The surface that this nanobody covered on its target, a type VI secretion protein from Bacillota, consisted of two helices and the loop between them. It combined exposed aliphatic side chains with a few basic residues and a run of acidic ones at the end of the second helix.

Target sequence: MSNLEKRALRAGSFVHNNGKVLRTVNILRLKYNKLTGVQSVLEDDGIAEDEFLDSVNFLAEEGYIHLRRISNKEPAALADTDYTALEAKLTGKGIRLLAGGIEDDMIEV

Starting nanobody: QLQLVESGGGLVQAGGSMRLSCAASRNIDLYEVGWHRQAPGKQRELVAKIFDESTDYADSVKGRFTISRDNTKNTVYLQMNSLKVEDTAVYYCAALIVVSGKYYWGQGTQVTVSS

The predicted pose of the binder on its target:
Amino acid sequence: MSNLEKRALRAGSFVHNNGKVLRTVNILRLKYNKLTGVQSVLEDDGIAEDEFLDSVNFLAEEGYIHLRRISNKEPAALADTDYTALEAKLTGKGIRLLAGGIEDDMIEV
Amino acid sequence: QLQLVESGGGLVQAGGSMRLSCAASRNIDLYEVGWHRQAPGKQRELVAKIFDESTDYADSVKGRFTISRDNTKNTVYLQMNSLKVEDTAVYYCAALIVVSGKYYWGQGTQVTVSS
């Protein structure tokens, strides 16, 4: 498989994964969901842990989800904190994306 | 892969009670978890399901069966009271990935209600 074909496959998976992570983070609407629970569901749905973390990081950096530390409810980032200590919830931008009010070609809702 | 192990089944007299347990190999907080049953010669049917704090029951068991979960133990329970001979079946635990529609099933546990 050529490097170009490998990159295209990874890009397609990334776009698909971003949507699944977004919808799974929002599964219990209005609540922060522990990333361990989100990871567990998505691993069983065929998304590897590193792919999950890539998507969580992208969604947080683009402002679609808010990350916070479970222990004290303070904002946190994957760069500074193991994801097992974090929980996530959709931002207003994330809700608008899920509802179709905005679009992002890197996210297949 | 998620694994589900049912326990607590066995023989019970009609009018009696029994509690089934479904132990999951990992966190199931964000799954819809349910109990299904299959009597000899019949199709598998949903008995009860729980998603977060929301529960739903088959009409045939309403008021008699209660589904609950303990997420600290990754375990879902089915409390069965006022058991009838008609409740005799293999009971299966199932976990649903809501966003994809994919199910994981346990091996089943036999419940036999004698008169």

All structures and effects on binding were computed with a model, and none was measured. Each step altered the template, meaning the best design up to that point.

Step 1, the CDR3 replacement Y104R, was predicted to strengthen binding. The tyrosine had rested against target Asp44 and hydrogen-bonded to its backbone. Arginine did both and added a salt bridge to the same residue. A few neighbouring contacts also shifted, but a positive charge beside the acidic helix end was the likeliest source of the gain. This variant became the template.

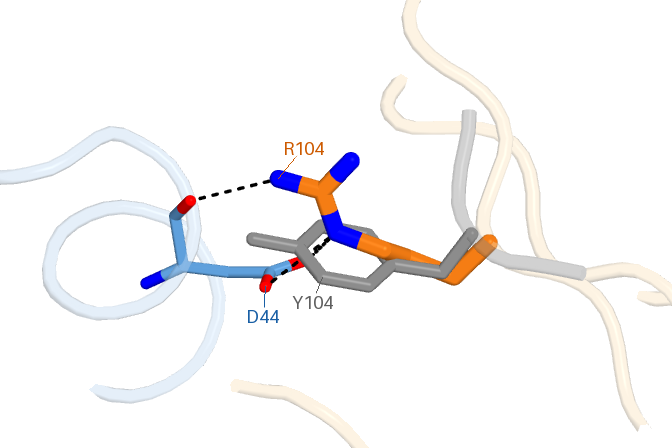
Y104R beside target Asp44, with the old side chain in gray, the new one in orange and the target in blue. Only one of the repeated predictions is pictured each time, with dashes for its possible hydrogen bonds; a bond that most other predictions lack is treated as absent in the text.

In step 2, L30P+V99P was predicted to impair binding severely. Leu30 in CDR1 had nestled among target Ile27, Leu28, Asn33, Gly37 and Val38, while Val99 in CDR3 touched Ile27. The variant could not be placed reliably on the target and was dropped. Proline restricts the backbone and may have distorted a loop, although this pair alone could not show which.

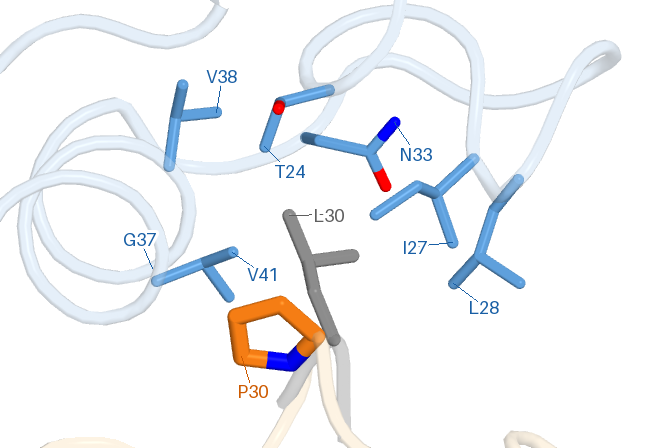
L30P overlaid on the template's pose, near target Ile27, Leu28, Asn33 and Val38.

Step 3 introduced R26W+E53D, which was predicted to weaken binding greatly. Binder Arg26 had made hydrogen bonds to target Ser40 and a salt bridge to Asp44, whereas binder Glu53 only grazed target Lys31. No dependable binding arrangement emerged. Trading the arginine's charge for a bulky ring was a plausible cause, but its effect was not isolated.

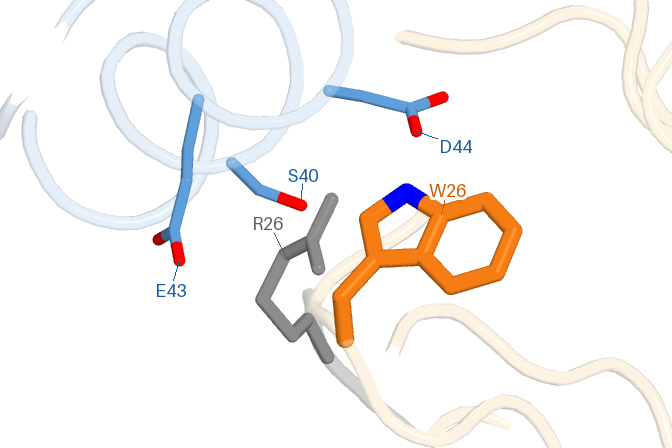
R26W overlaid on the template's pose, with target Ser40, Glu43 and Asp44.

With R26K+N27Q in step 4, predicted binding was essentially unchanged. Lysine kept the hydrogen bond to the backbone of target Ser40 and formed its salt bridge with Glu43 instead of Asp44. Glutamine reproduced the asparagine's contacts with target Thr36, Gly37 and Ser40. These conservative replacements apparently preserved the chemistry of this part of CDR1, and the template stayed as it was.

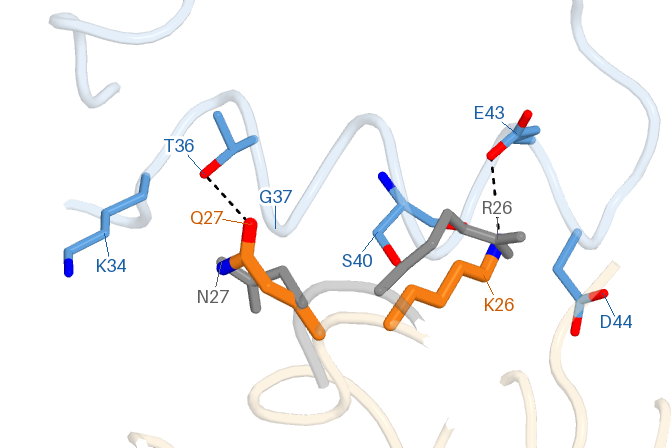
R26K+N27Q facing target Thr36, Gly37, Ser40, Glu43 and Asp44.

Step 5, S54T+V99P, made no appreciable difference to predicted binding and was not retained. Neither serine nor threonine at binder position 54 had a lasting contact with the target. Pro99 leaned on target Val41, where the valine had touched Ile27. Since CDR3 accommodated this proline, L30P became the stronger suspect for the loss in step 2.

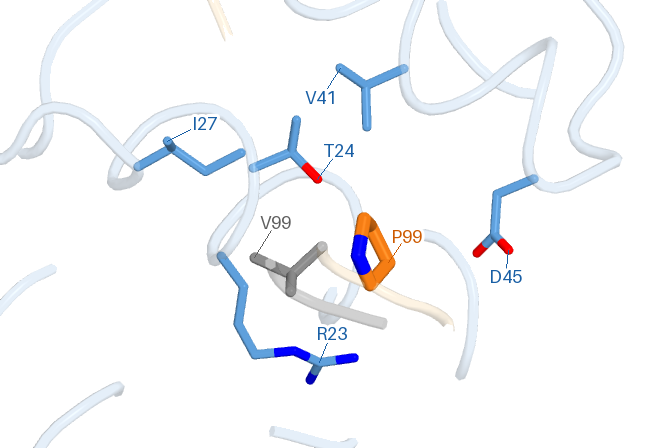
V99P near target Arg23, Thr24, Ile27 and Val41.

K102R, in step 6, left modelled binding about level. Both lysine and arginine formed a salt bridge from CDR3 to target Asp45, suggesting that either positive group could serve. The template kept its lysine.

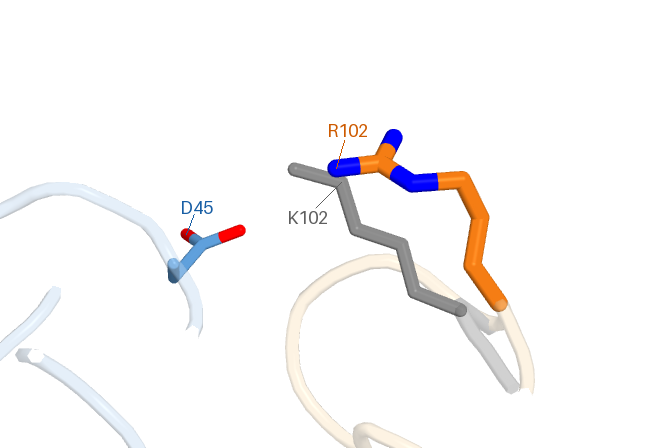
K102R next to target Asp45.

Step 7 was L30G, and its predicted effect on binding was negligible. Glycine gave up the leucine's broad packing and merely brushed target Gly37 and Val41. Meanwhile binder Tyr31, Ile97 and Val98 picked up contacts with target Asp44, Asp45 and Ile27, respectively. That may have compensated, although binder Arg26 and Asn27 also lost polar interactions. Leucine stayed in the template.

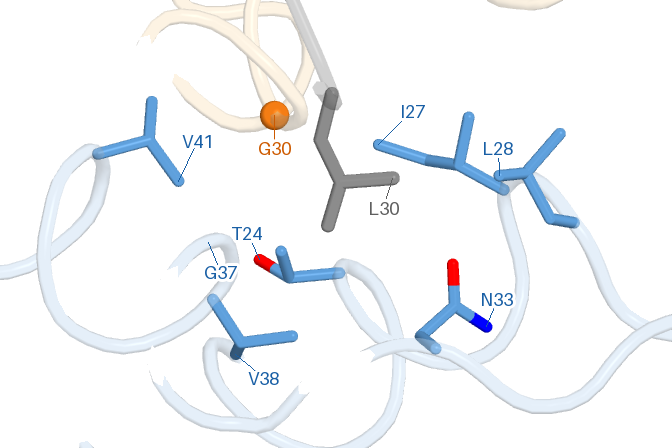
L30G among target Ile27, Leu28, Asn33, Gly37, Val38 and Val41.

The pair in step 8, D52T+I97L, was predicted to diminish binding. In CDR2, threonine still touched target Leu28 but could not supply the aspartate's salt bridge to Lys31. In CDR3, Leu97 lay against target Val41 instead of Asp44, and binder Arg104 also lost its packing against Asp44. Either the missing charge or the altered shape could have been responsible.

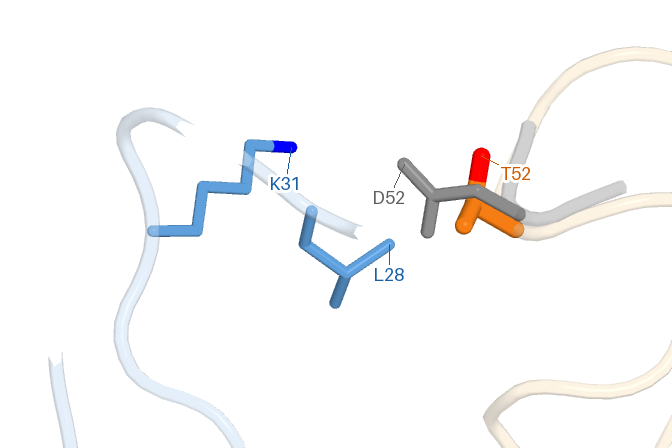
D52T beside target Leu28 and Lys31.

Step 9, L30I, was predicted to weaken binding. Isoleucine retained most of the leucine's target neighbours, losing Asn33 and gaining Val41. Branching close to the backbone may have fitted this site poorly, but the contacts did not really explain why an isomer fared worse than glycine.

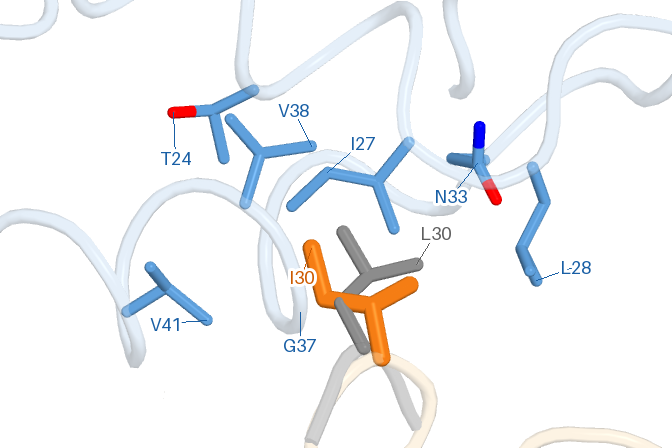
L30I among target Ile27, Leu28, Asn33, Val38 and Val41.

For L30W+D52Y in step 10, the prediction was impaired binding. Tryptophan covered the leucine's whole site, reached target Thr24 and Val41, and hydrogen-bonded to Asn33 and the Thr24 backbone. Tyrosine lay on target Ile27 and Leu28, but the salt bridge to Lys31 was gone, as were hydrogen bonds from binder Arg26 and Asn27 to the side chains of target Ser40 and Thr36. The extra aromatic surface seemingly did not repay those polar losses.

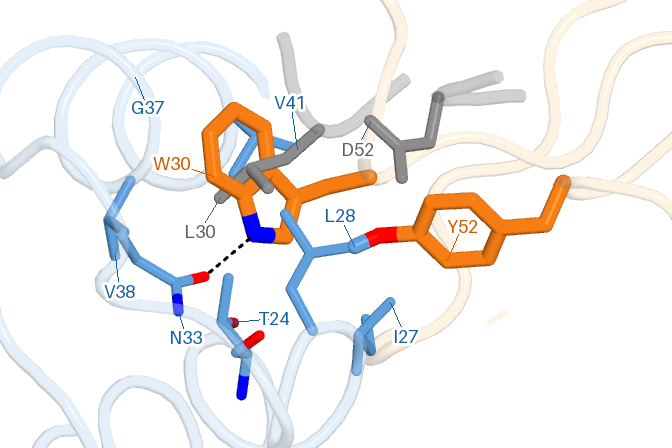
L30W+D52Y with target Thr24, Ile27, Leu28, Asn33 and Val41.

Step 11 made the replacement D29G, which was predicted to diminish binding. Binder Asp29 had only skimmed target Leu28 and Lys34, and glycine still skimmed Leu28, so direct contacts offered little explanation. Glycine may instead have left CDR1 too flexible at this point. The template still carried Y104R alone.

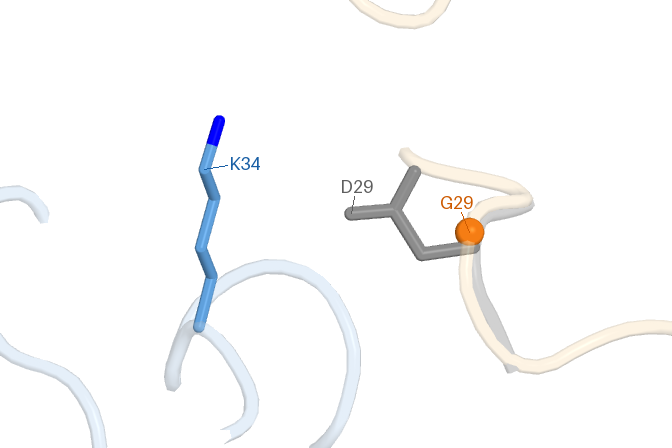
D29G near target Lys34.

Predicted binding held steady with Y31N+S100K in step 12. Binder Tyr31 had packed against target Val41 and hydrogen-bonded to Asp44 and the Ser40 backbone, while the shorter asparagine made no persistent contact. In CDR3, Lys100 reached the backbone of target Asp44 with a hydrogen bond, where serine had hardly met Asp45. A loss in one loop may have been offset in the other. Neither replacement was kept.

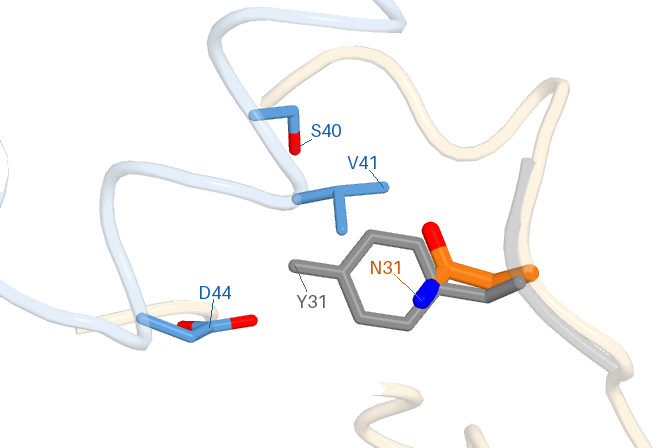
Y31N facing target Ser40, Val41 and Asp44.

Step 13 combined D52E+V98L and was predicted to boost binding. Binder Val98 had lacked a stable partner, but the longer leucine reached target Ile27, a natural hydrophobic match. Glu52 stayed against target Leu28, though in this model it lacked the aspartate's salt bridge to Lys31. The contacts thus pointed toward the leucine without separating the two effects. Both replacements entered the template.

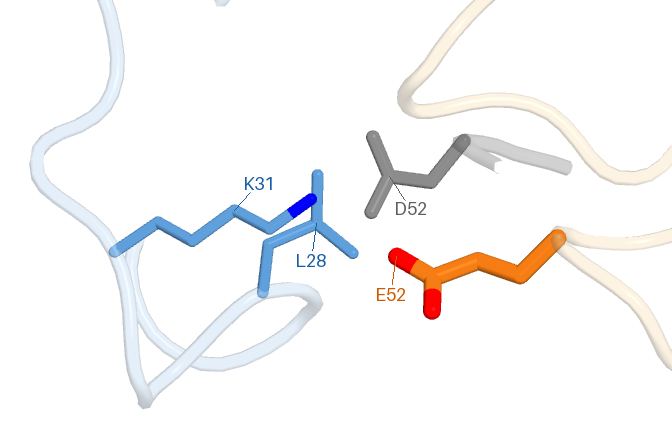
D52E beside target Leu28 and Lys31.

In step 14, I97W was predicted neither to improve nor to impair binding noticeably. Isoleucine had lain against target Asp44 and Asp45, whereas tryptophan spread over Thr24, Ile27 and Val41 and hydrogen-bonded to Asp45. Binder Leu30 and Phe51 both lost touch with target Ile27, so the ring appeared partly to take over surface that was already covered. The template kept isoleucine.

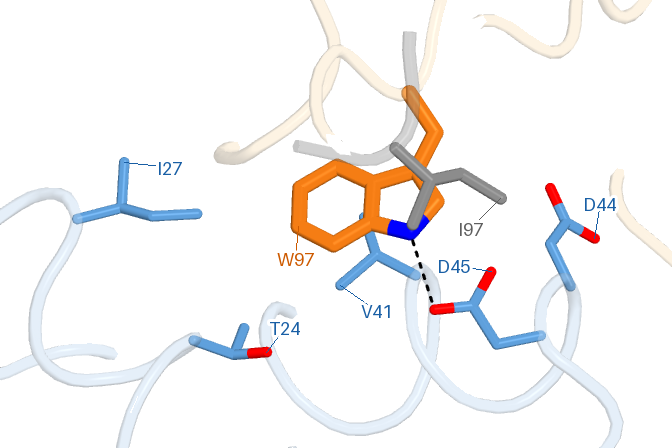
I97W with target Thr24, Ile27, Val41, Asp44 and Asp45.

Step 15, the reversal L98V, was predicted to weaken binding. Shortening the side chain removed its contact with target Ile27. Because binder Glu52 remained in place, this comparison isolated position 98 and supported the idea that the leucine's extra reach had contributed in step 13. Leu98 was retained.

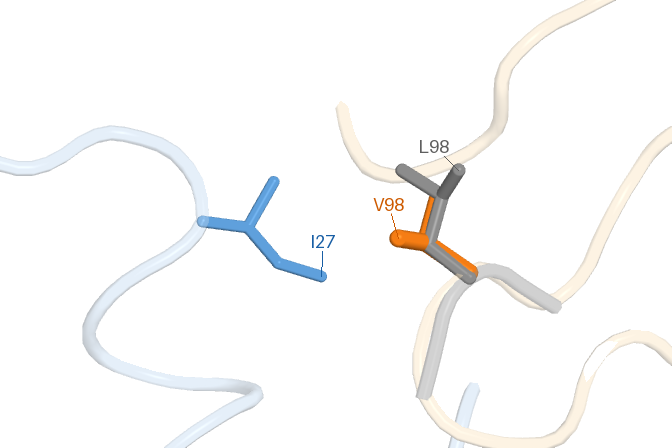
L98V next to target Ile27.

D29A+F51L followed in step 16 and was predicted to improve binding. Binder Ala29 had no steady contact, where aspartate had grazed target Leu28, and Leu51 touched target Ile27 just as phenylalanine had. The gains lay nearby: binder Asn27 acquired packing against target Gly37 and a backbone hydrogen bond to Ser40, while binder Leu30 exchanged target Val41 for Asn33. CDR1 may have settled more favorably, though neither replacement could be credited alone. The pair was carried forward.

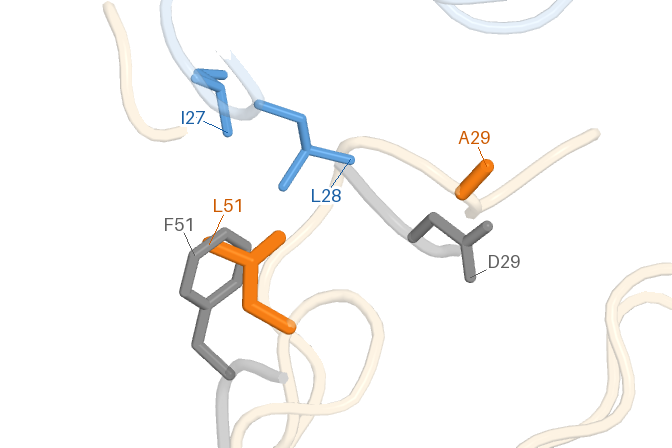
D29A+F51L with target Ile27 and Leu28.

Step 17 applied I97V to the new template and was predicted to impair binding. Isoleucine had packed against target Val41, Asp44 and Asp45. Valine, one carbon smaller, only just reached the first two, which suggested that it was too short to fill the space against the helix.

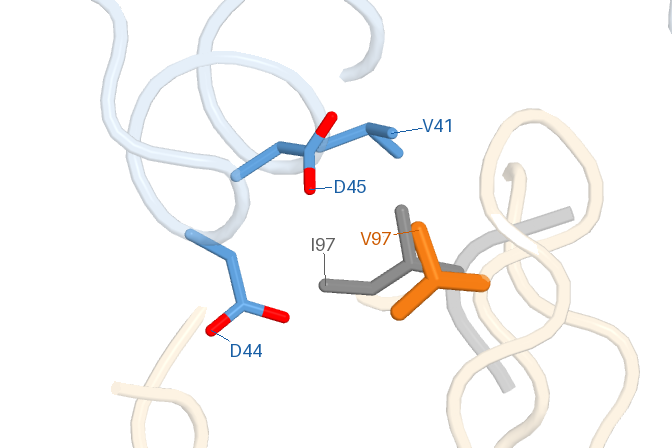
I97V facing target Val41, Asp44 and Asp45.

When step 18 revisited I97W on this template, it was predicted to diminish binding. The ring kept the isoleucine's contacts with target Val41 and Asp45, left Asp44, and extended to Lys20 and Leu42. Binder Leu98 lost its hold on target Ile27, and binder Leu30 and Tyr31 also gave up packing. The bulk seemed to disturb neighbouring side chains, and the contrast with step 14 showed how one replacement could fare differently in different backgrounds.

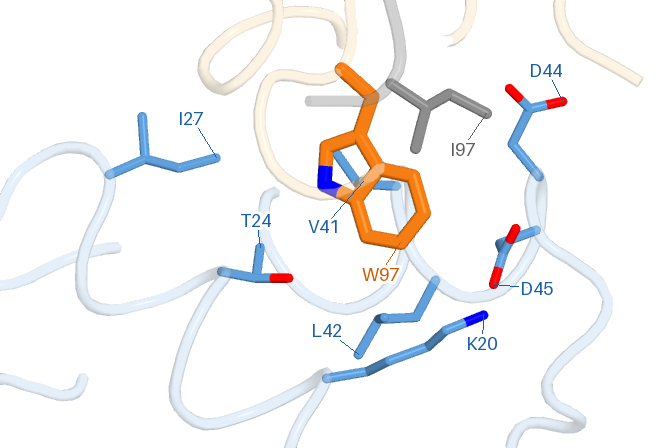
I97W with target Lys20, Val41, Leu42, Asp44 and Asp45.

Step 19, V99Y+S100W, was predicted to weaken binding. Binder Val99 had touched target Arg23 and Thr24, with a backbone hydrogen bond to Arg23. Tyrosine traded that bond for others to target Thr24 and the Lys20 backbone, and also reached Ile27. Tryptophan lay across target Val41, Asp44 and Asp45 but lacked the serine's hydrogen bond to Asp45, and binder Ile97 lost contact with Asp44. Covering carboxylates with a large ring may have cost more than the added packing returned.

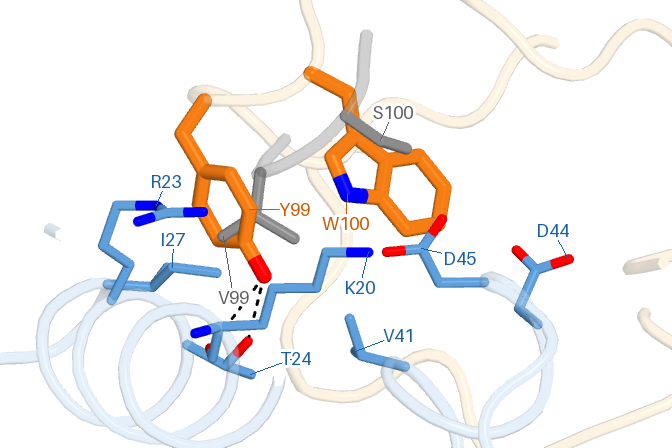
V99Y+S100W with target Lys20, Arg23, Thr24, Val41, Asp44 and Asp45.

The best design overall was the template from step 16, carrying D29A+F51L+D52E+V98L+Y104R. It was predicted to bind far more strongly than the starting nanobody, and its interface was modelled with confidence.

Its sequence: QLQLVESGGGLVQAGGSMRLSCAASRNIALYEVGWHRQAPGKQRELVAKILEESTDYADSVKGRFTISRDNTKNTVYLQMNSLKVEDTAVYYCAALILVSGKYRWGQGTQVTVSS

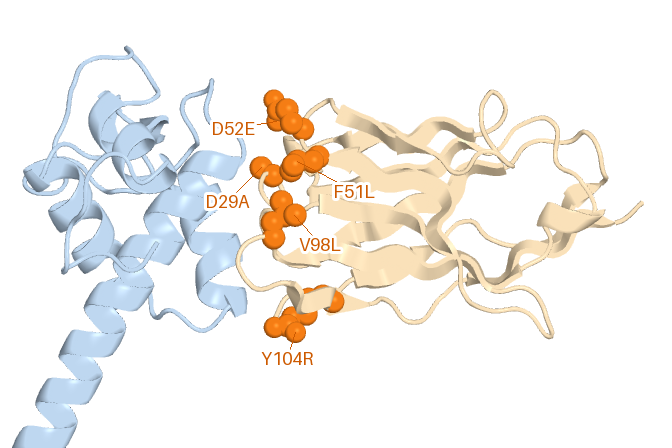
The whole final complex, with the target in pale blue, the binder in pale orange and the side chains that differ from the start as orange spheres.

Taken together, the predictions favored a binder that met the target's acidic Glu43, Asp44 and Asp45 with positive charge: arginine at binder position 104, and lysine or arginine at 26 and 102. Binder Tyr31 and Ser100 added hydrogen bonds there, although they could be replaced together without a clear cost. An acidic residue at binder position 52 also appeared useful. Glu52 formed a salt bridge with target Lys31 in the final model, and both variants that removed the charge fared worse, though each carried a second replacement.

Over the target's hydrophobic Ile27, Leu28, Val38 and Val41, the predictions favored medium-sized aliphatic side chains: leucine at binder positions 30 and 98, isoleucine at 97, and leucine at 51 together with alanine at 29. They argued against shortening 97 or 98 to valine, against glycine at 29, and against isoleucine or probably proline at 30, even though glycine was tolerated there. Large aromatic replacements often touched more of the target, but no variant that introduced one was predicted to bind better than its template.